Interviewer: The target is a bacterial cytotoxin: MRVVLARQVVDFVRRLPPEPKRRLRRALRDLAAQKGDLRALEPPLEGYCRLRVGGYRGVFSYAKRATIECIFAEQRSVVYELLLERVLDRLRSGQE

The starting binder is a nanobody: EVQLVESGGGLVQAGGSLRLSCVASGIDLEGYMLAWYRQPPGNERDWVATILKDKWVYADSVKGRFTVSRDNAKNTLYLQMNSLEPEDTATYYCWDYDDLIWGQGTLVTVSS

In silico complex, binder last:
């Protein structure tokens, strides 16, 4: 499958020290073959999956034309904060 | 090892209130995305609410009646249930999205 990285993912990986940068780049490359520590997320996050790489997480989804879209990469709690904010934007009517 | 232990379930009359607790060990709840789910008798598990830090979201069926909160000092997640209806009868579970850990559940029975 083809992996597309959002700007946030590219910028985050670029900022990493050499060792975690190499590990995360490898994990994102392996994602094209659907390899790695991957899990589908439960509601209300259905449709998203997470990639675990040590203390880091990637959030991705499947798109048309055999494409994987990785939209966030960060340390664990930061990535889930980004994802929850994105989901809250979808559900905002009636949540406030 | 991460463990989640629910408590506070019981029998309550319709219109009543109940507070559930989920005590965690092996993680600090503040940094984790957690949820409450429920499984009505003979039915599938339904999502109730999710919390991460100071953000939360509720299923439409419980909005305005249920409130999720966290006490970081006690490492405990709460579900305050008000205006309970017979349809809220279920086993309630807490869930850790990152570690994929369910608790054992606590039964809530709402009588008419």
């Amino acid at each position: 499958m083809r992996v597309v990285l959002a700007r946030q993912v590219v910028d985050f990986v670029r900022r990493l020290p050499p060792e975690p940068k190499r590990r995360l780049r490898r994990a994102l490359r392996d994602l094209a073959a659907q390899k790695g520590d991957l899990r589908a997320l439960e509601p209300p996050l259905e449709g998203y999956c997470r990639l675990r790489v040590g203390g880091y997480r990637g959030v991705f989804s499947y798109a048309k034309r055999a494409t994987i879209e990785c939209i966030f990469a960060e340390q664990r709690s930061v990535v889930y904060e980004l994802l929850l904010e994105r989901v809250l934007d979808r559900l905002r009517s009636g949540q406030e | 090892e991460v463990q989640l232990v629910e408590s506070g379930g019981g029998l309550v009359q319709a219109g009543g209130s109940l507070r559930l607790s989920c005590v965690a060990s092996g993680i600090d709840l503040e940094g984790y995305m957690l949820a409450w789910y429920r499984q009505p008798p003979g039915n599938e598990r339904d999502w109730v609410a999710t919390i991460l830090k100071d953000k939360w979201v509720y299923a439409d069926s419980v909005k305005g009646r249920f409130t999720v909160s966290r006490d970081n000092a006690k490492n405990t997640l709460y579900l305050q249930m008000n205006s309970l209806e017979p349809e809220d009868t279920a086993t309630y579970y807490c869930w850790d999205y990152d570690d994929l850990i369910w608790g054992q559940g606590t039964l809530v029975t709402v009588s008419s």

How does it sit?

Designer: Every structure and outcome here is computed, with no experimental confirmation. Numbering runs sequentially along each chain, not by an antibody scheme. In the binder's CDR3, Asp98 forms salt bridges with target Arg50, Arg52 and Arg57, while Tyr97, helped by Trp95 and framework Tyr37 and Trp47, holds the target's Glu42 to Leu45 loop. CDR1 and CDR2 lie along the target's helical stretch from Arg76 to Leu88.

Interviewer: My colleague expects poorer binding with lysine in place of the binder's Tyr32, aspartate in place of Tyr97 and leucine in place of Asp99. Is that so?

Designer: Yes, predicted binding is far poorer, with no reliable pose. The tyrosines normally rest against target Arg76 and the loop, and Asp99 pairs with target Arg52. Both new charges may meet like charges, at target Arg76 and Glu42.

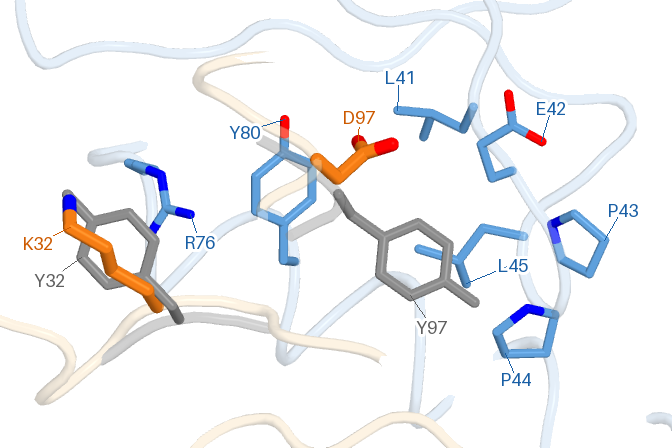
Aspartate in place of Tyr97 and lysine in place of Tyr32 near target Glu42 and Arg76, with old side chains gray, new ones orange and target residues blue. Each close-up shows one of several predicted models, with close polar atoms joined by dashes; some don't hold up in repeat predictions, and the text doesn't count them.

Interviewer: Any binding benefit from histidine in place of Thr50, lysine in place of Tyr58 and phenylalanine in place of Leu100?

Designer: None, a large predicted liability. In the starting design, Thr50 grazes target Pro44, Leu100 leans on target Arg39 and Tyr58 has no steady partner. The bulkier rings may crowd the interface, but no dependable pose confirms that.

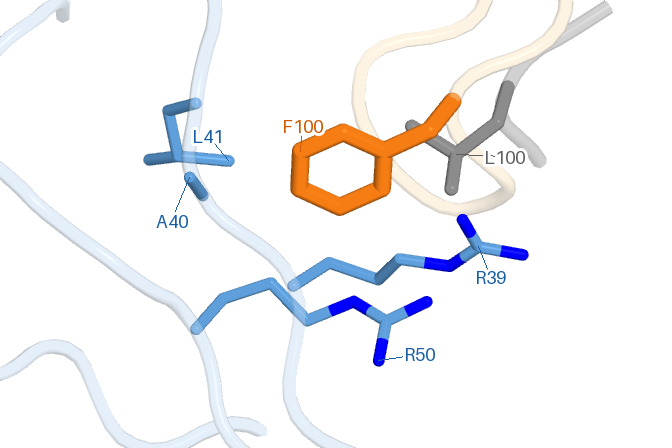
Phenylalanine in place of Leu100, near target Arg39 and Arg50.

Interviewer: How does the variant with arginine in place of both Met33 and Lys55 compare?

Designer: Its predicted affinity falls far short, and its placement is uncertain. Met33 nestles among target Leu45, Tyr80 and Leu84, a hydrophobic patch that probably resists a charge. Arginine could in principle keep Lys55's salt bridge to target Glu85.

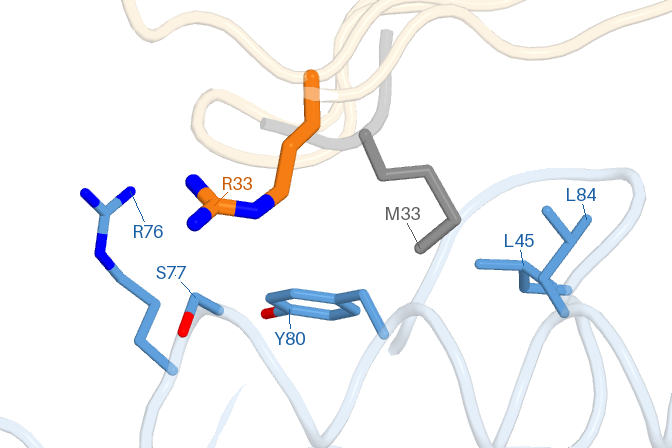
Arginine in place of Met33, near target Leu45, Tyr80 and Leu84.

Interviewer: Is binding poorer with arginine in place of Gly31, alanine in place of Asp98 and leucine in place of Asp99?

Designer: Yes, far poorer in the prediction, without a settled pose. The variant removes both carboxylates facing the target's arginine cluster. It also adds a positive charge where Gly31's backbone hydrogen-bonds to target Arg76, perhaps causing repulsion.

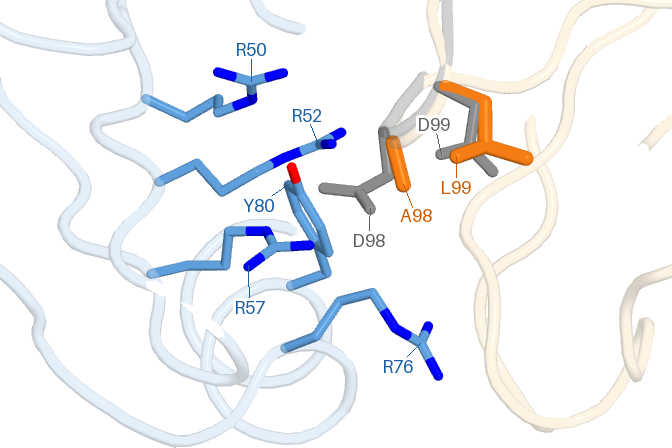
Alanine in place of Asp98 and leucine in place of Asp99, overlaid on the earlier pose near target Arg50, Arg52 and Arg57.

Interviewer: Any benefit from leucine in place of Met33, isoleucine in place of Val57 and asparagine in place of Asp99?

Designer: Yes, a predicted benefit, making this the current lead. Ile57 keeps valine's contact with target Leu88 and also reaches Leu84. Leu33 retains only target Tyr80, and Asn99 gives up the salt bridge to target Arg52. Isoleucine's extra carbon may outweigh those losses, though no mutation is tested alone.

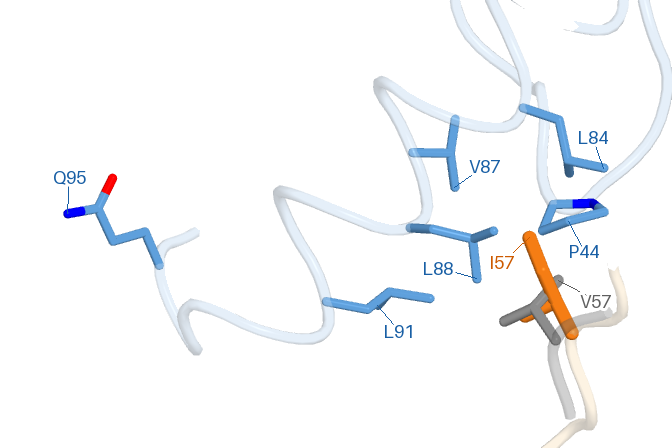
Isoleucine in place of Val57, near target Leu84 and Leu88.

Interviewer: How do asparagine in place of Tyr32, methionine in place of Lys55 and lysine in place of Tyr97 compare with the current lead?

Designer: They fall far short in modelled binding, and no clear pose emerges. Lys55 only brushes the target in the lead, so I suspect the lost rings, which offer broad surfaces to target Arg76 and the loop around Pro43.

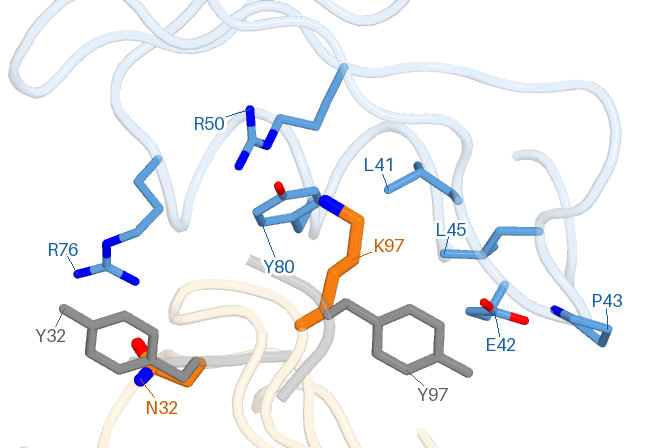
Lysine in place of Tyr97 and asparagine in place of Tyr32, overlaid on the earlier pose near target Pro43 and Arg76.

Interviewer: Does threonine in place of both Ile57 and Asp98 weaken binding?

Designer: Yes, predicted binding drops sharply, leaving the pose unresolved. Threonine is smaller and more polar than the isoleucine covering target Leu84 and Leu88, and it cannot reproduce aspartate's salt bridges to target Arg50 and Arg57. Either loss could matter.

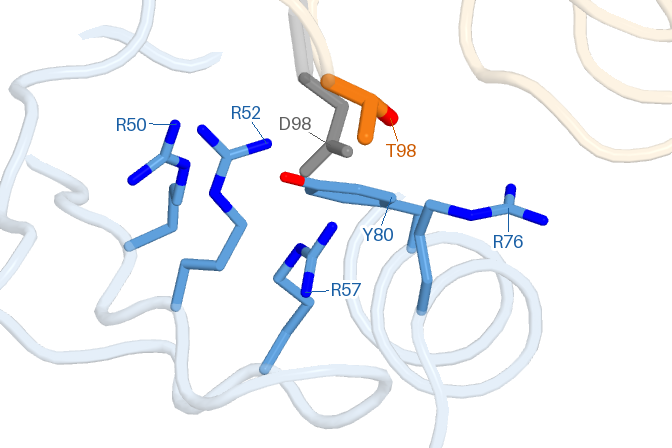
Threonine in place of Asp98, overlaid on the earlier pose near target Arg50, Arg57 and Tyr80.

Interviewer: Any gain from asparagine in place of Gly31 and glycine in place of Leu100?

Designer: Yes, a predicted gain, and both carry forward. Asn31 keeps the backbone hydrogen bond to target Arg76, while Gly100 loses most of the contact with target Arg39. These contacts don't explain the improvement.

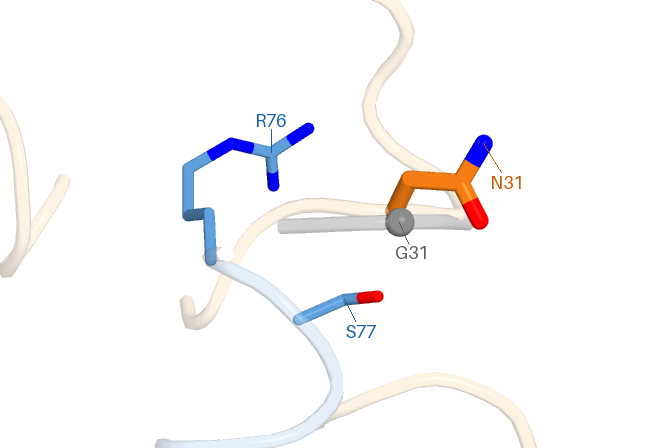
Asparagine in place of Gly31, near target Arg76 and Ser77.

Interviewer: Where does affinity stand with leucine in place of Asn31, threonine in place of Lys55 and tyrosine in place of Asp98?

Designer: Far below the current lead's, as computed, with no trustworthy pose. Lys55's salt bridge to target Glu85 is forfeited, as are Asp98's to the target arginines, where a bulky ring may also fit badly. Asn31 bonds through its backbone, which leucine could in principle do too.

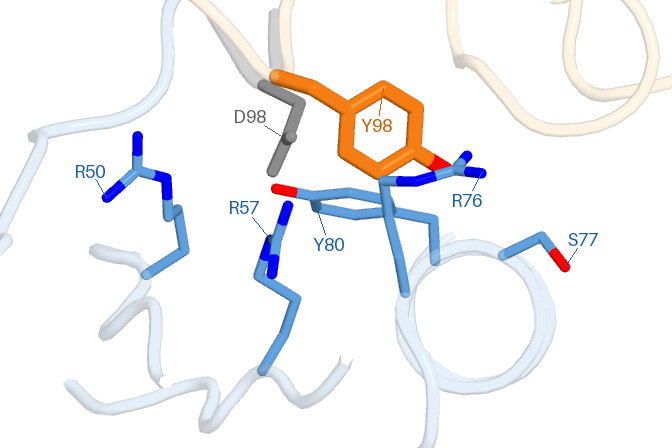
Tyrosine in place of Asp98, overlaid on the earlier pose near target Arg50, Arg57 and Tyr80.

Interviewer: My colleague suspects weaker binding with aspartate in place of Thr50, phenylalanine in place of Ile57 and tyrosine in place of Asn99. Do the predictions agree?

Designer: They do, by a wide margin, and give no firm pose. Aspartate brings charge near the target's nonpolar Pro44 and Leu84, phenylalanine may be too large against target Leu88, and tyrosine replaces an asparagine that now hydrogen-bonds to target Arg52.

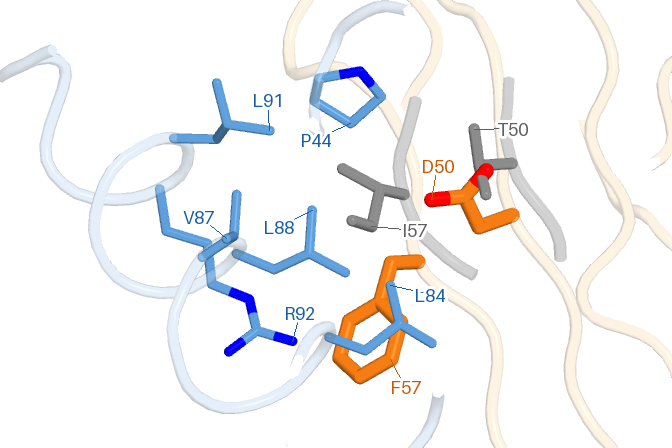
Phenylalanine in place of Ile57 and aspartate in place of Thr50, near target Pro44, Leu84 and Leu88.

Interviewer: Any benefit from aspartate in place of Asn31, tyrosine in place of Trp56 and proline in place of Gly100?

Designer: None, it's a predicted liability. Asp31 keeps just the backbone bond to target Arg76, Tyr56 loses a faint contact with target Leu88, and Pro100 rests on target Arg39. Binder Lys55 and Asp98 even gain contacts, with target Leu84 and Arg52 respectively, so the decline has no obvious cause.

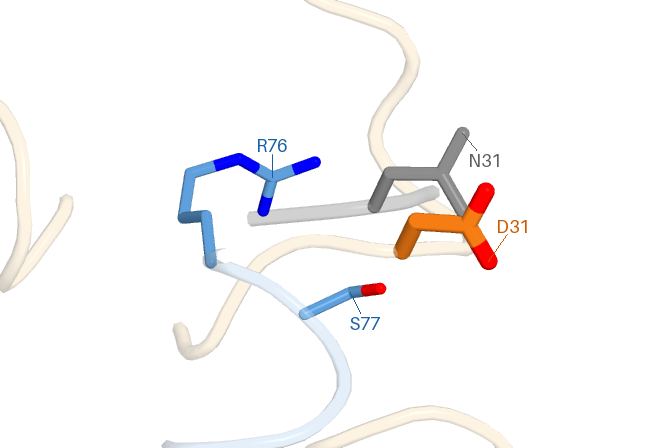
Aspartate in place of Asn31, near target Arg76 and Ser77.

Interviewer: How do valine in place of Leu29, aspartate in place of Asn31 and asparagine in place of Lys53 compare?

Designer: This variant outperforms the current lead in predicted affinity and replaces it. Asp31 now adds a salt bridge to target Arg76, Asn53 trades lysine's salt bridge with target Glu81 for a hydrogen bond, and binder position 29 still makes no steady contact. The new bridge may help, but the previous variant has the same aspartate without it, so context seems to matter.

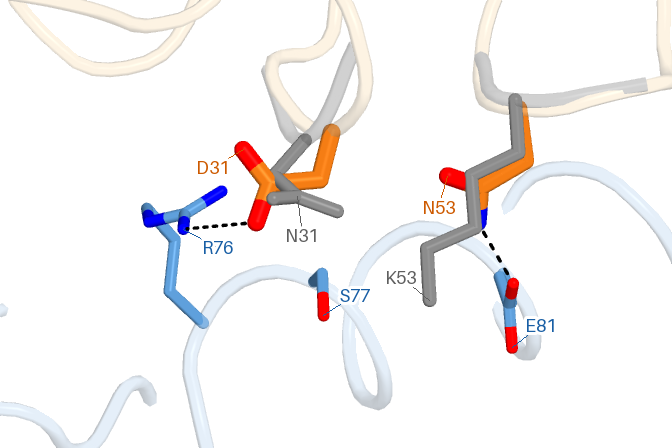
Aspartate in place of Asn31 and asparagine in place of Lys53, near target Arg76 and Glu81.

Interviewer: Is binding poorer with isoleucine in place of Asn53, arginine in place of Asp98 and serine in place of Asn99?

Designer: Yes, much poorer as modelled, with no convincing placement. Binder Arg98 would face target Arg50 and Arg57, probably turning attraction into repulsion. The asparagine side chains, polar partners for target Glu81 and Arg52, are gone too.

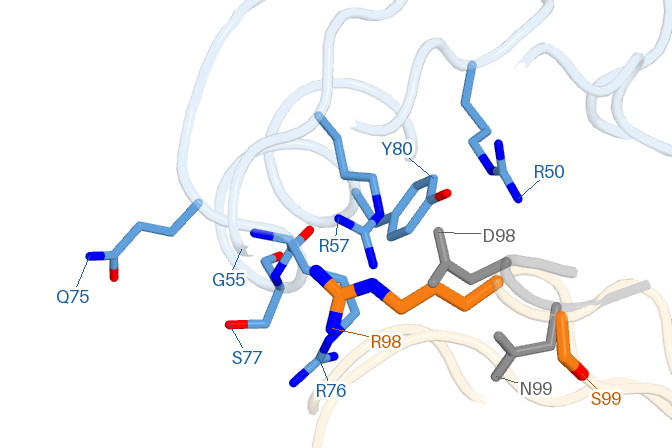
Arginine in place of Asp98 and serine in place of Asn99, overlaid on the earlier pose near target Arg50 and Arg57.

Interviewer: Any benefit from isoleucine in place of both Leu52 and Lys55, with serine in place of Asp54?

Designer: Yes, a predicted benefit, and this becomes the current lead. Ile52 keeps target Tyr80 and Leu84 while exchanging Glu81 for Ser77. Ile55 drops a salt bridge but lies against target Glu81, Leu84 and Glu85. Binder Thr50 now also meets target Leu84, while position 54 still lacks a steady partner. Fuller nonpolar coverage of the helix is a plausible reason.

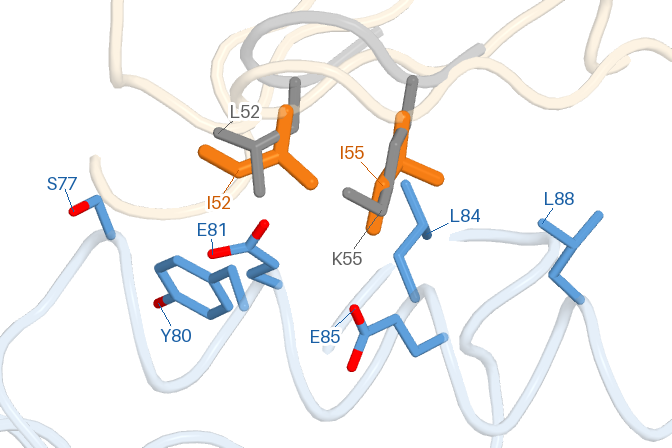
Isoleucine in place of Leu52 and Lys55, near target Tyr80, Glu81, Leu84 and Glu85.

Interviewer: How do arginine in place of Asp31, glutamine in place of Leu33 and glutamate in place of Ile55 compare?

Designer: They fall far short in predicted affinity, and the binder sits differently. Arg31 and Glu55 have no steady contacts, and Gln33 leaves target Tyr80 and Leu84 for target Gln34. Repulsion from target Arg76, Glu81 and Glu85, plus lost hydrophobic packing, may disfavor the old pose.

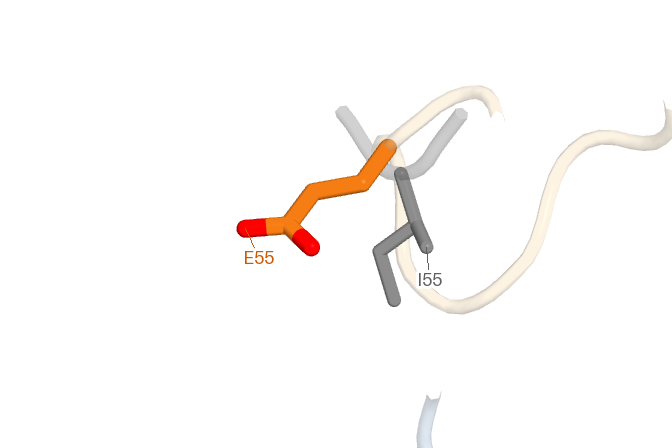
Glutamate in place of Ile55, with the old binder overlaid on the new pose and no target residue close enough to draw.

Interviewer: Does binding suffer with proline in place of Leu33, arginine in place of Ile51 and lysine in place of Asn99?

Designer: Yes, severely in the prediction, which offers no reliable pose. Proline may distort the backbone where Leu33 meets target Tyr80 and Leu84. Asn99 has a backbone bond to target Arg39, so lysine would enter positive surroundings. Ile51 has no steady target contact, but arginine there might disturb the fold.

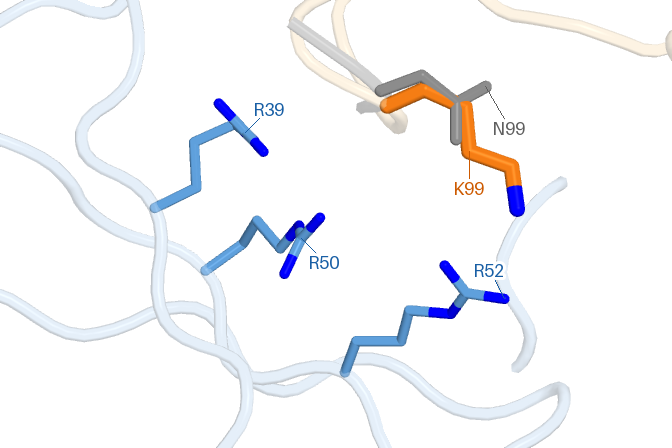
Lysine in place of Asn99, near target Arg39, Arg50 and Arg52.

Interviewer: Any gain from asparagine in place of Asp98, isoleucine in place of Asn99 and proline in place of Gly100?

Designer: None, a large predicted liability with an uncertain pose. Asparagine has aspartate's shape but lacks the charge that pairs with target Arg50 and Arg57. The other mutations may also reshape CDR3 beside target Arg39.

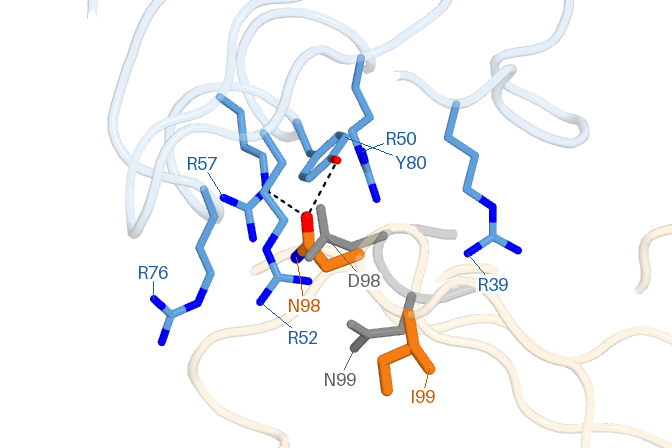
Asparagine in place of Asp98 and isoleucine in place of Asn99, near target Arg39, Arg50 and Arg57.

Interviewer: Which design is best overall?

Designer: The lead carrying Val29, Asp31, Leu33, Ile52, Asn53, Ser54, Ile55, Ile57, Asn99 and Gly100. It is predicted to bind far better than the start, with a confidently modelled interface: EVQLVESGGGLVQAGGSLRLSCVASGIDVEDYLLAWYRQPPGNERDWVATIINSIWIYADSVKGRFTVSRDNAKNTLYLQMNSLEPEDTATYYCWDYDNGIWGQGTLVTVSS

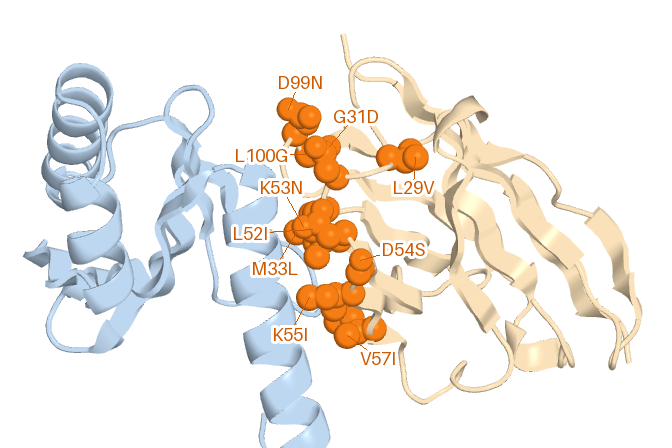
The whole final complex, with the target pale blue, the binder pale orange and side chains that differ from the start as orange spheres.

Interviewer: What does this target want from a binder?

Designer: The mutations come in groups, so individual roles are inferred. The predictions favor aspartate at binder position 98, pairing with target Arg50 and Arg57 and hydrogen-bonding to Tyr80; every variant replacing it fares far worse. They also favor keeping binder Tyr32 against target Arg76 and binder Tyr97 on the target loop, alongside the binder's unvaried Tyr37, Trp47 and Trp95.

Over target Tyr80, Leu84 and Leu88, they favor medium aliphatic side chains at binder positions 33, 52, 55 and 57. Small polar residues suit the edges: aspartate at 31 can pair with target Arg76, and asparagine serves at 53 and 99. They disfavor positive charge at binder positions 31, 98 and 99, charge against the hydrophobic patch, and loss of the tyrosine rings at 32 and 97.